# Fitting a nanobody to Ap4A hydrolase

The surface this nanobody covers on diadenosine tetraphosphate (Ap4A) hydrolase has three parts: a loop running into a strand with accessible backbone groups, a helix bearing both hydrophobic and charged side chains, and a second loop containing lysines and a proline.

Target sequence: MSRCIFCDIKDNPDNIVVQNELAFAIYDKHPVSKGHILVIPKRHFDSFFEATEEEIVRLYQLINECKKIIDEQFKPSGYNVGVNVGYDAGQTVFHLHIHLIPRYKGDTTHPIGSGIRHIKD

Starting nanobody: QVQLQESGGGLVQPGGSLRLSCAASGFTFSGSLGYWVRQAPEKGLEWVSTILAKSSTAYYKDSVKGRFTVSRDNAKNTLYLQMNSLKPEDAAQYYCAKFDIDENNGGRVTTSRGQGTQVTVSS

This is the structural model for those sequences.
């Protein structure tokens, strides 16, 4: 529990893009694409399925605010929105973080093959 | 080289107003998100507002919404924070900042921040 990187960022907001009462958003340090944002609850818990309804509402509001920000900055043509829940689904930091990944025309040669159906190759 | 210089802080009564300025030098402030953070004594940094590079669209911490307005003047290379209806809890060192996005390094982001300007609200 101590030394959670997202808990530390909450208390020292060097790269917070926007936040509200229950959630904050940062740029991913290892972005998949330019403008890749993580939307993160302030409370420490691991799983999307442990969020309260109020937390889900606040996370969703922040995702929409981030989308507007990225739309103006980079004008993406699409987004992947997702979470990894559990080690076997690729979660490596056990503090919930929702990925908002902007996608751009021509950023893959196989657009149909670059979506959620191919996360298990 | 890259510098952000905040000014316009001072002492104000509750309910008063201040306008903070953030002059940029060593770079052009256009094309970057601008934002304001603040720090009260013995507290961590606190996000206040973010303004988009091209539009007047801005986002605010809930407790300042309706009282603070962030704006930008690209001709003067300056970011502004208009603070109205100031409360004692707004007293802090205010910093402006920008994100730097390195497209040559996968879109990795760093931040630059000024030295700050002090806002004091006397009760």
């Amino acid at each position: 529990m101590s030394r959670c990187i997202f808990c530390d960022i909450k208390d020292n907001p060097d790269n917070i893009v926007v936040q509200n009462e229950l959630a904050f958003a940062i740029y991913d340090k290892h972005p998949v694409s330019k403008g890749h944002i993580l939307v993160i609850p302030k409370r420490h818990f691991d799983s999307f399925f442990e969020a309260t309804e109020e937390e889900i509402v606040r996370l969703y509001q922040l995702i929409n605010e981030c989308k507007k920000i990225i739309d103006e900055q980079f004008k993406p043509s699409g987004y992947n929105v997702g979470v990894n829940v559990g080690y076997d689904a690729g979660q490596t930091v056990f503090h919930l973080h929702i990925h908002l990944i902007p996608r751009y025309k021509g950023d893959t040669t196989h657009p149909i093959g670059s979506g959620i159906r191919h996360i298990k190759d | 080289q890259v510098q952000l210089q905040e000014s316009g802080g001072g002492l104000v009564q509750p309910g008063g107003s201040l306008r903070l300025s953030c002059a940029a030098s060593g770079f052009t402030f256009s094309g970057s998100l601008g934002y304001w953070v603040r720090q009260a004594p013995e507290k961590g940094l606190e996000w206040v507002s973010t303004i988009l590079a091209k539009s007047s669209t801005a986002y605010y911490k809930d407790s300042v919404k309706g009282r603070f307005t962030v704006s930008r003047d690209n001709a003067k290379n300056t970011l502004y924070l208009q603070m109205n209806s100031l409360k004692p809890e707004d007293a802090a060192q205010y910093y402006c900042a920008k994100f730097d996005i390195d497209e040559n390094n996968g879109g990795r982001v760093t931040t630059s921040r000024g030295q700050g300007t002090q806002v004091t609200v006397s009760s």

Residues are numbered sequentially along each chain, without an antibody numbering scheme. At the start, binder Y35, W47, T50 and F99 lie along target D14 to Q19. CDR2 meets the target helix around I69 and E72, while CDR3 reaches target Y27, P31, K34 and F74.

All structures and outcomes are computed rather than measured, with each change judged by how a structure prediction model scores the interface. Each step mutates the template, meaning the best design so far.

## The strand and the neighboring helix

Q: Step 1 makes L33F and Y35R in CDR1. How does it compare with the starting design?

A: It ranks worse. In the template, binder L33 rests against target I69 and Q73, and binder Y35 hydrogen bonds to the backbone of target D14. The variant cannot be placed reliably, so contacts do not explain the loss.

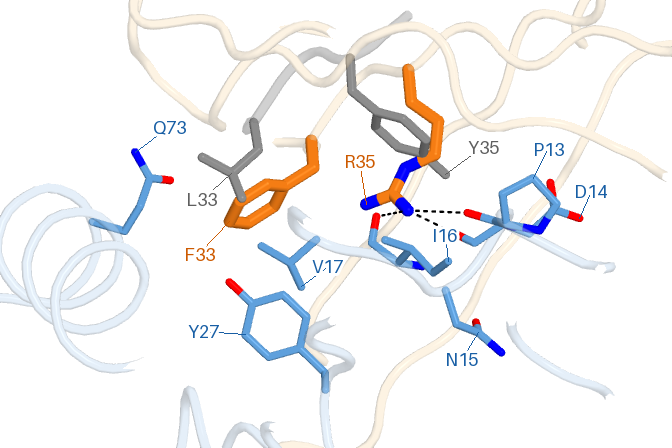
Binder Y35R and L33F near target D14, I16, Y27 and Q73, with old side chains gray, new ones orange and target residues blue. Here and below, any dashes link polar atoms that lie close in one sampled model; some don't hold up in repeat predictions, and the text doesn't count them.

Q: Step 2 pairs Y35R with L52K in CDR2. What happens?

A: Predicted binding is improved, and this becomes the template. Binder R35 hydrogen bonds to the backbone of target I16 as well as D14, plausibly because arginine's long, forked side chain can span neighboring carbonyls. Binder K52 keeps target I69 but leaves E72, and binder S55 loses its hydrogen bonds to that glutamate. The arginine seems the likelier benefit, though it is not tested alone.

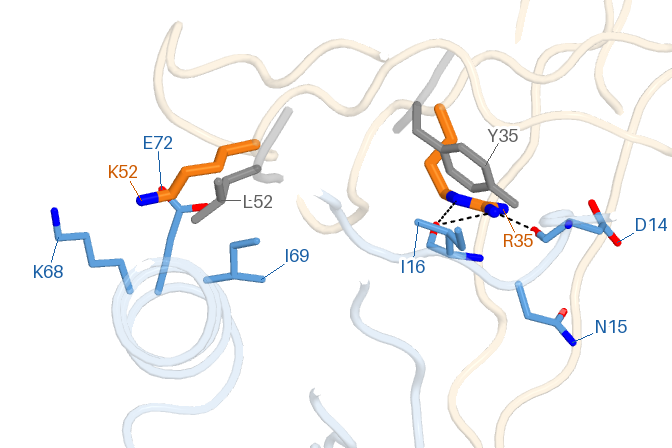
Binder Y35R and L52K with target D14, I16, I69 and E72.

Q: What follows when step 3 introduces K54Y, Y59F and F99Y?

A: The variant is far inferior by the score. Y59F removes the hydroxyl that bonds to target E65, while F99Y adds one to a ring nestled among target N15, I16, V17 and Y27. Either could matter, as could K54Y beside target E72, but there is no dependable pose to tell.

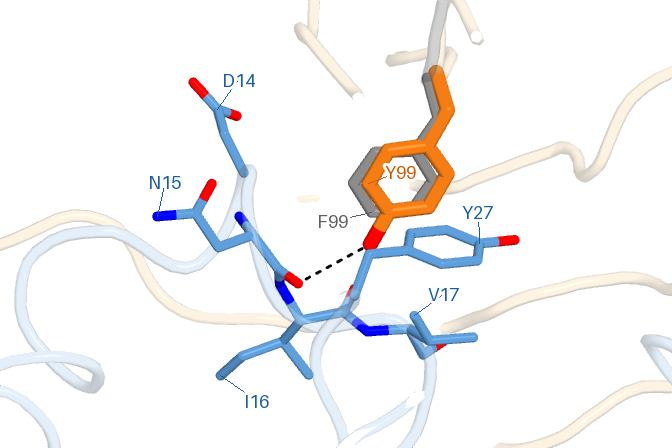
Binder F99Y beside target N15, I16, V17 and Y27.

Q: Step 4 combines R35Y with E103D in CDR3. Where does it rank?

A: It ranks worse than the template. Binder D103 retains the salt bridge to target K34 but no longer packs against it. Binder Y35 keeps a backbone bond to target D14 and loses the one to I16. Binder S55 regains its bonds to target E72, apparently without compensating.

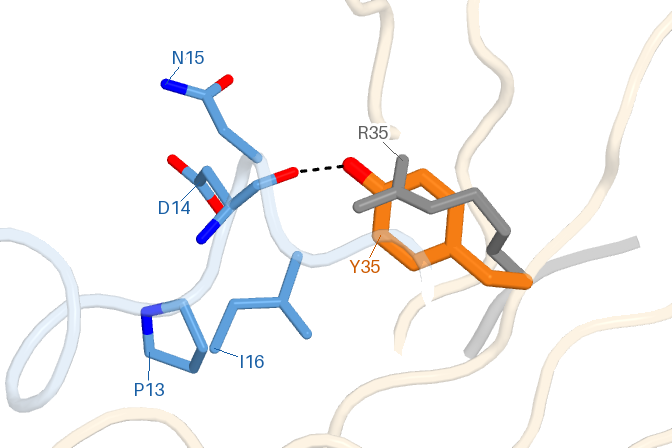
Binder R35Y beside target P13, D14, N15 and I16.

## CDR3 and the flanking contacts

Q: Step 5 makes K54R, F99Q, E103Y and R108D. How does it fare?

A: It is computed to be highly unfavorable, and its placement is uncertain. The mutations remove a ring lying against target V17 and Y27, an acid paired with target K34, and an arginine bonded to target H30 and the K29 backbone. Their separate costs are unknown.

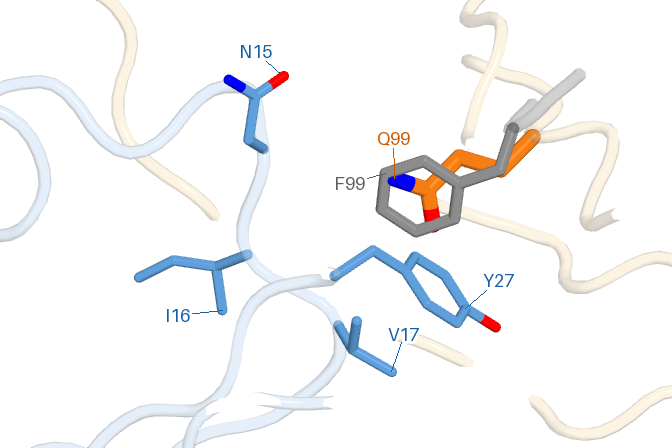
Binder F99Q, overlaid on the template's pose, with target N15, I16, V17 and Y27.

Q: What do T50W, I101Y, E103D and R108T do in step 6?

A: Predicted binding is greatly reduced, and no convincing complex emerges. In the template, binder T50 hydrogen bonds to the backbone of target V17, and binder I101 touches target F74. Large rings may crowd these sites, while the shorter residues at 103 and 108 may reach the target's lysine-bearing loop less well.

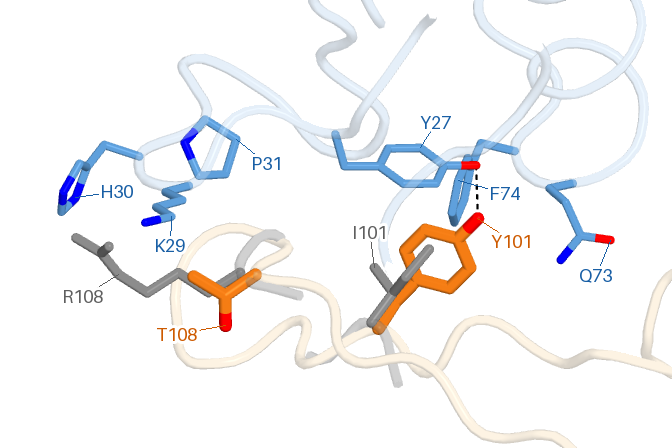
Binder I101Y and R108T with target Y27, K29, H30, P31 and F74.

Q: Step 7 brings K54R, S55G, Y59F and G107V. Which way does the prediction move?

A: The variant is expected to be a weaker binder. Binder R54 gains a salt bridge to target E72, and binder V107 settles against target P31 and K34. However, binder F59 cannot hydrogen bond to target E65, binder A53 loses its backbone bond to target E72, and binder L45 leaves target D14. These losses may outweigh the gains.

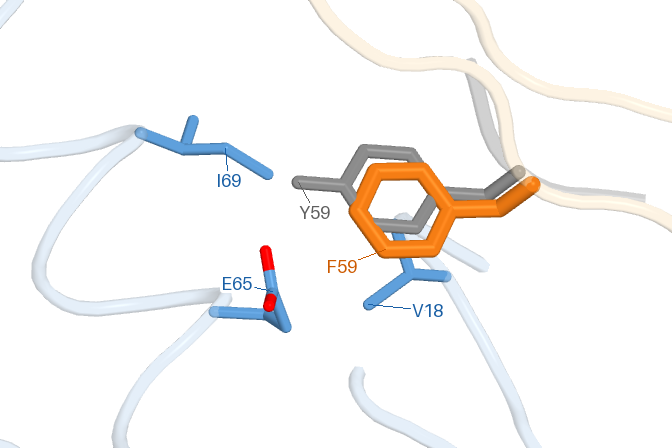
Binder Y59F with target V18, E65 and I69.

Q: How does step 8, with T50Y, Y59H and G106I, compare?

A: It ranks far worse and has no trustworthy pose. As in step 6, a ring replaces binder T50 beside target V17 and V18, suggesting limited room there, though the accompanying mutations could also be responsible.

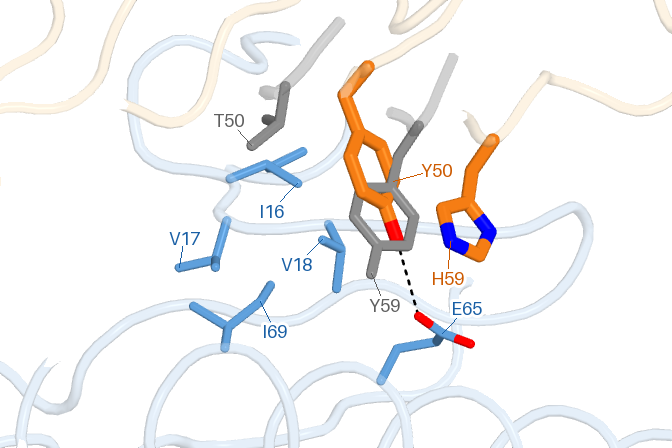
Binder Y59H and T50Y with target V17, V18, E65 and I69.

Q: Step 9 changes only CDR3, with F99L and I101P. What is the result?

A: It is inferior by the score. Binder L99 still touches target N15, V17 and Y27 but misses I16, while binder P101 keeps target F74 and adds Y27. Leucine may fill the site less well, or proline may restrict the loop. With other contacts gained too, the cause is unclear.

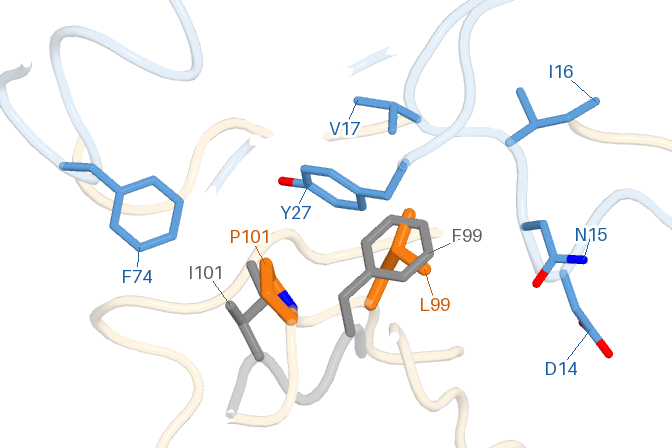
Binder F99L and I101P with target I16, V17, Y27 and F74.

Q: What comes of G31Y, R35H, G106N and T111V in step 10?

A: This is expected to be a much weaker binder, and its position on the target is unresolved. Histidine is probably too short to reproduce the bonds from binder R35 to target D14 and I16. Replacing the glycines may also alter the loops.

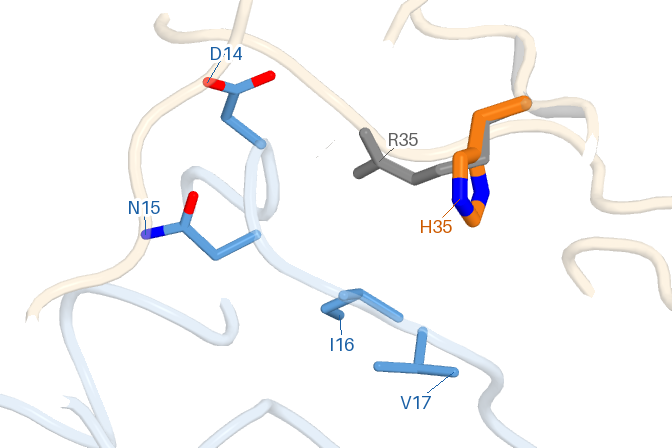
Binder R35H, overlaid on the template's pose, with target D14, N15, I16 and V17.

Q: Step 11 makes S55D, G106H and G107L. How is it judged?

A: The combination is computed to be strongly unfavorable. All three original residues only graze the target, and the variant lacks a reliable pose, so contacts explain little. Repulsion between binder D55 and target E72 is possible, as is a need for glycine's flexibility in CDR3.

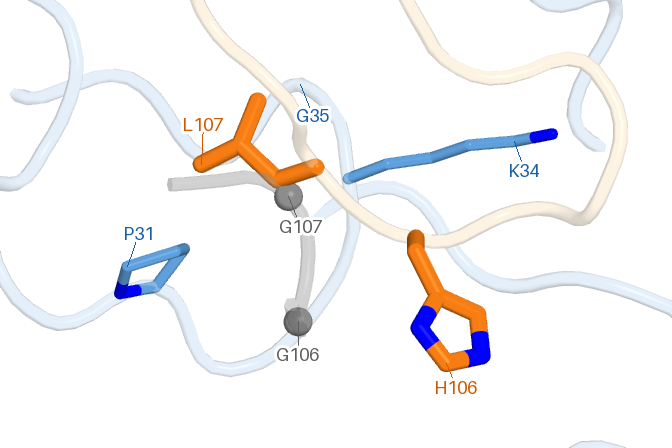
Binder G106H and G107L, overlaid on the template's pose, near target P31, K34 and G35.

Q: Step 12 tries R35K, S55T, F99I and V109L. What is predicted?

A: Predicted binding falls sharply, with no well-defined complex, and the step 2 design remains the template. Each swap keeps its broad chemical class, but lysine lacks arginine's spread of hydrogen bond donors, and isoleucine lacks phenylalanine's flat face. Shape may therefore matter along the target strand.

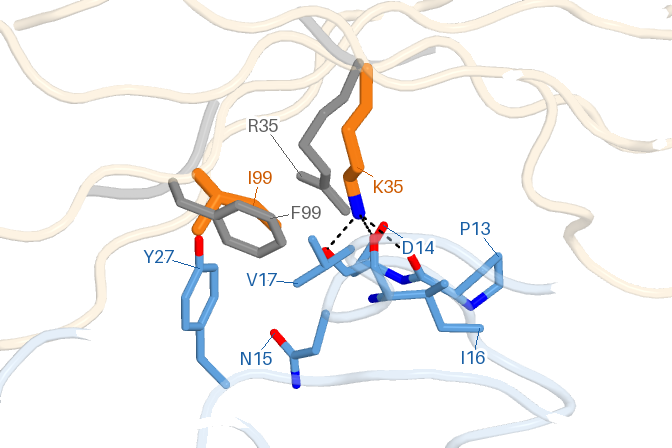
Binder F99I and R35K with target D14, I16, V17 and Y27.

## The helix end and the strand backbone

Q: Step 13 introduces K52L, A53P, K54E and I101V. Where does it stand?

A: It is superior by the score and becomes the template. Binder L52 lies against target K68, I69 and E72, and binder P53 against target E72 and Q73. K54E turns a likely repulsion from target K75 into a salt bridge, although it puts an acid near target E72.

Binder S55 again bonds to target E72, binder V101 keeps target F74, and binder Y59 trades its hydrogen bond to target E65 for contact with I69. A closer match to the helix in shape and charge is a reasonable reading, but the four mutations are not separated.

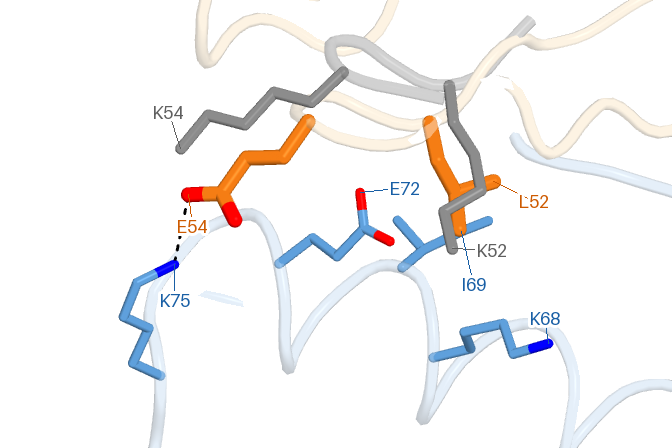
Binder K52L and K54E with target K68, I69, E72 and K75.

Q: What happens with R35Y and P53A in step 14?

A: The design ranks far worse. Binder Y35 again lacks the backbone bond to target I16. Binder A53 makes a backbone bond to target E72 but gives up proline's packing, and binder L52 loses target K68. Together with steps 2 and 4, this suggests a preference for arginine at 35, though proline may contribute too.

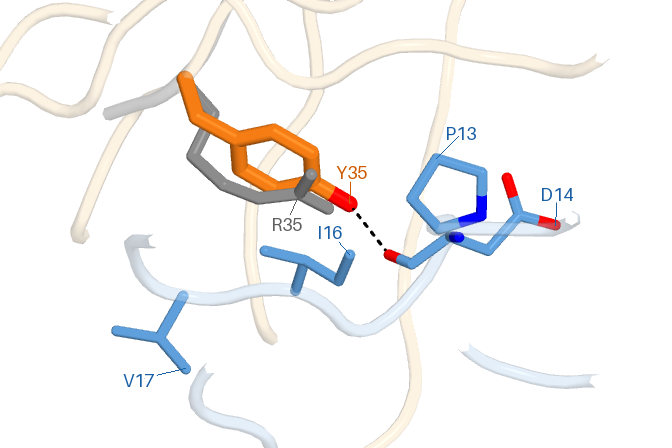
Binder R35Y with target P13, D14, I16 and V17.

Q: Step 15 combines R35S, S55Y and F99Y. How does it rank?

A: It is far inferior by the score. Binder S35 makes no lasting contact, and binder Y99 takes over the backbone bonds to target D14 and I16 while losing the packing that F99 had. Binder Y55 touches target E72 without hydrogen bonding. Supplying the backbone bonds from another position appears insufficient in this combination.

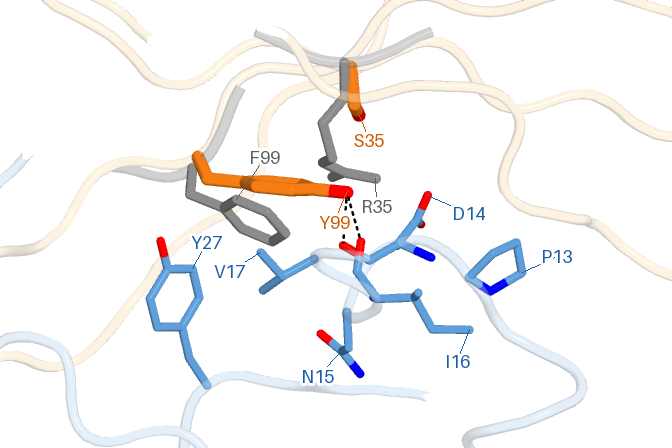
Binder F99Y and R35S with target D14, I16, V17 and Y27.

Q: What is the effect of Y59E and F99L in step 16?

A: A much weaker binder is expected, and its pose is in doubt. Y59E replaces a ring covering target V18, E65 and I69 with an acid that E65 could repel. F99L also removes the ring beside target Y27.

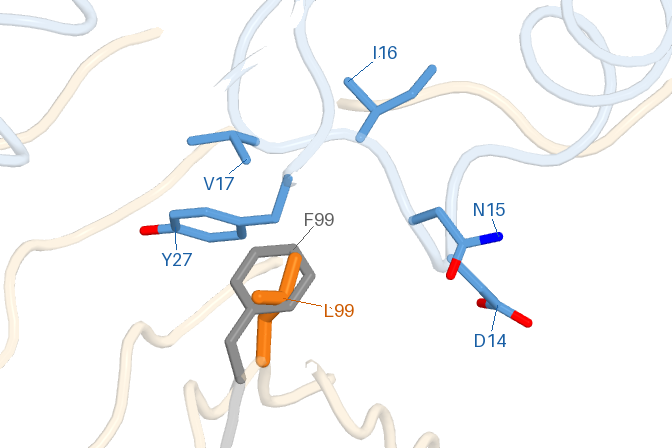
Binder F99L with target N15, I16, V17 and Y27.

## The helix face and the surface under CDR3

Q: Step 17 pairs L52H with G106W. What results?

A: Predicted binding is greatly reduced. Binder H52 touches the same helix residues as leucine, and binder W106 packs against target P31, S33 and K34. Elsewhere, binder R35, W47 and R108 lose interactions with target D14, I16 and P31, respectively. The tryptophan may shift the interface, or polar histidine may suit target I69 poorly.

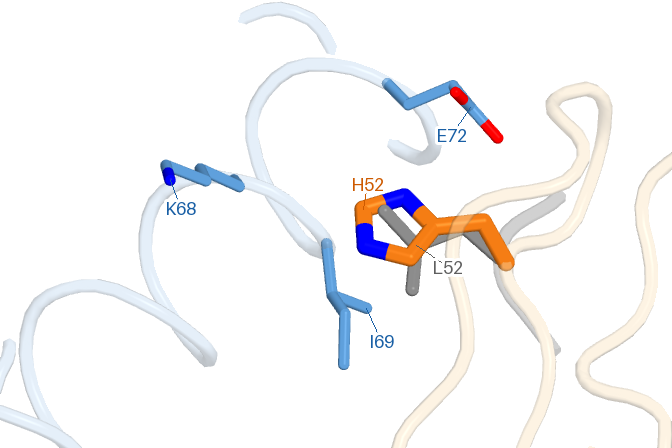
Binder L52H with target K68, I69 and E72.

Q: Step 18 makes F29L, V109M and T111S. How does it compare?

A: It ranks better and becomes the template. Binder M109 reaches target F74 as well as Y27, plausibly because methionine's flexible, sulfur-containing chain fits well against aromatic rings. Binder L29 has no consistent target contact, S111 only brushes target D14, and binder F99 loses target I16. Methionine offers the most visible explanation, but indirect effects of the other mutations remain possible.

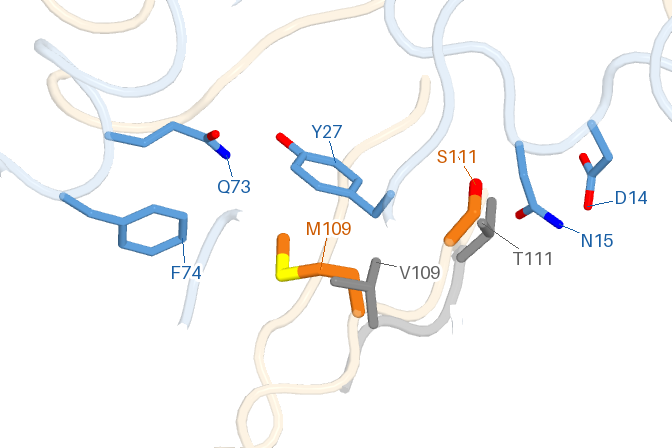
Binder V109M and T111S with target D14, N15, Y27 and F74.

## The whole interface

The step 18 design is the best overall. It ranks far better than the start, and its interface is confidently predicted. It carries F29L, Y35R, A53P, K54E, I101V, V109M and T111S, with position 52 back to its original leucine.

Final nanobody: QVQLQESGGGLVQPGGSLRLSCAASGFTLSGSLGRWVRQAPEKGLEWVSTILPESSTAYYKDSVKGRFTVSRDNAKNTLYLQMNSLKPEDAAQYYCAKFDVDENNGGRMTSSRGQGTQVTVSS

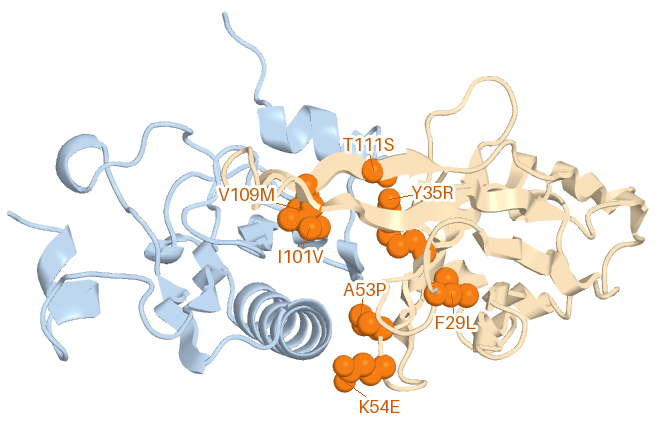
The final complex, with the target pale blue, the binder pale orange and side chains that differ from the start as orange spheres.

Along the target strand and the loop leading into it, the predictions favor hydrogen bonds to backbone surrounded by aromatic packing. Binder R35 spans target D14 and I16, and the small, polar T50 bonds to target V17. Binder W47, Y59 and F99 cover the nearby side chains.

At the helix, they favor hydrophobic binder L33, L52 and P53, a small hydrogen bonding residue at 55 for target E72, and an acid at 54 facing target K75. In CDR3, they favor nonaromatic hydrophobic side chains at 101 and 109 against target F74 and Y27, glutamate at 103 for target K34, and arginine at 108 for target K29 to P31.

The predictions disfavor combinations that replace binder R35, Y59 or F99, put large rings at 50, or add side chains at glycines 106 and 107. Because every step changes several residues, these are patterns across designs rather than isolated effects of single mutations.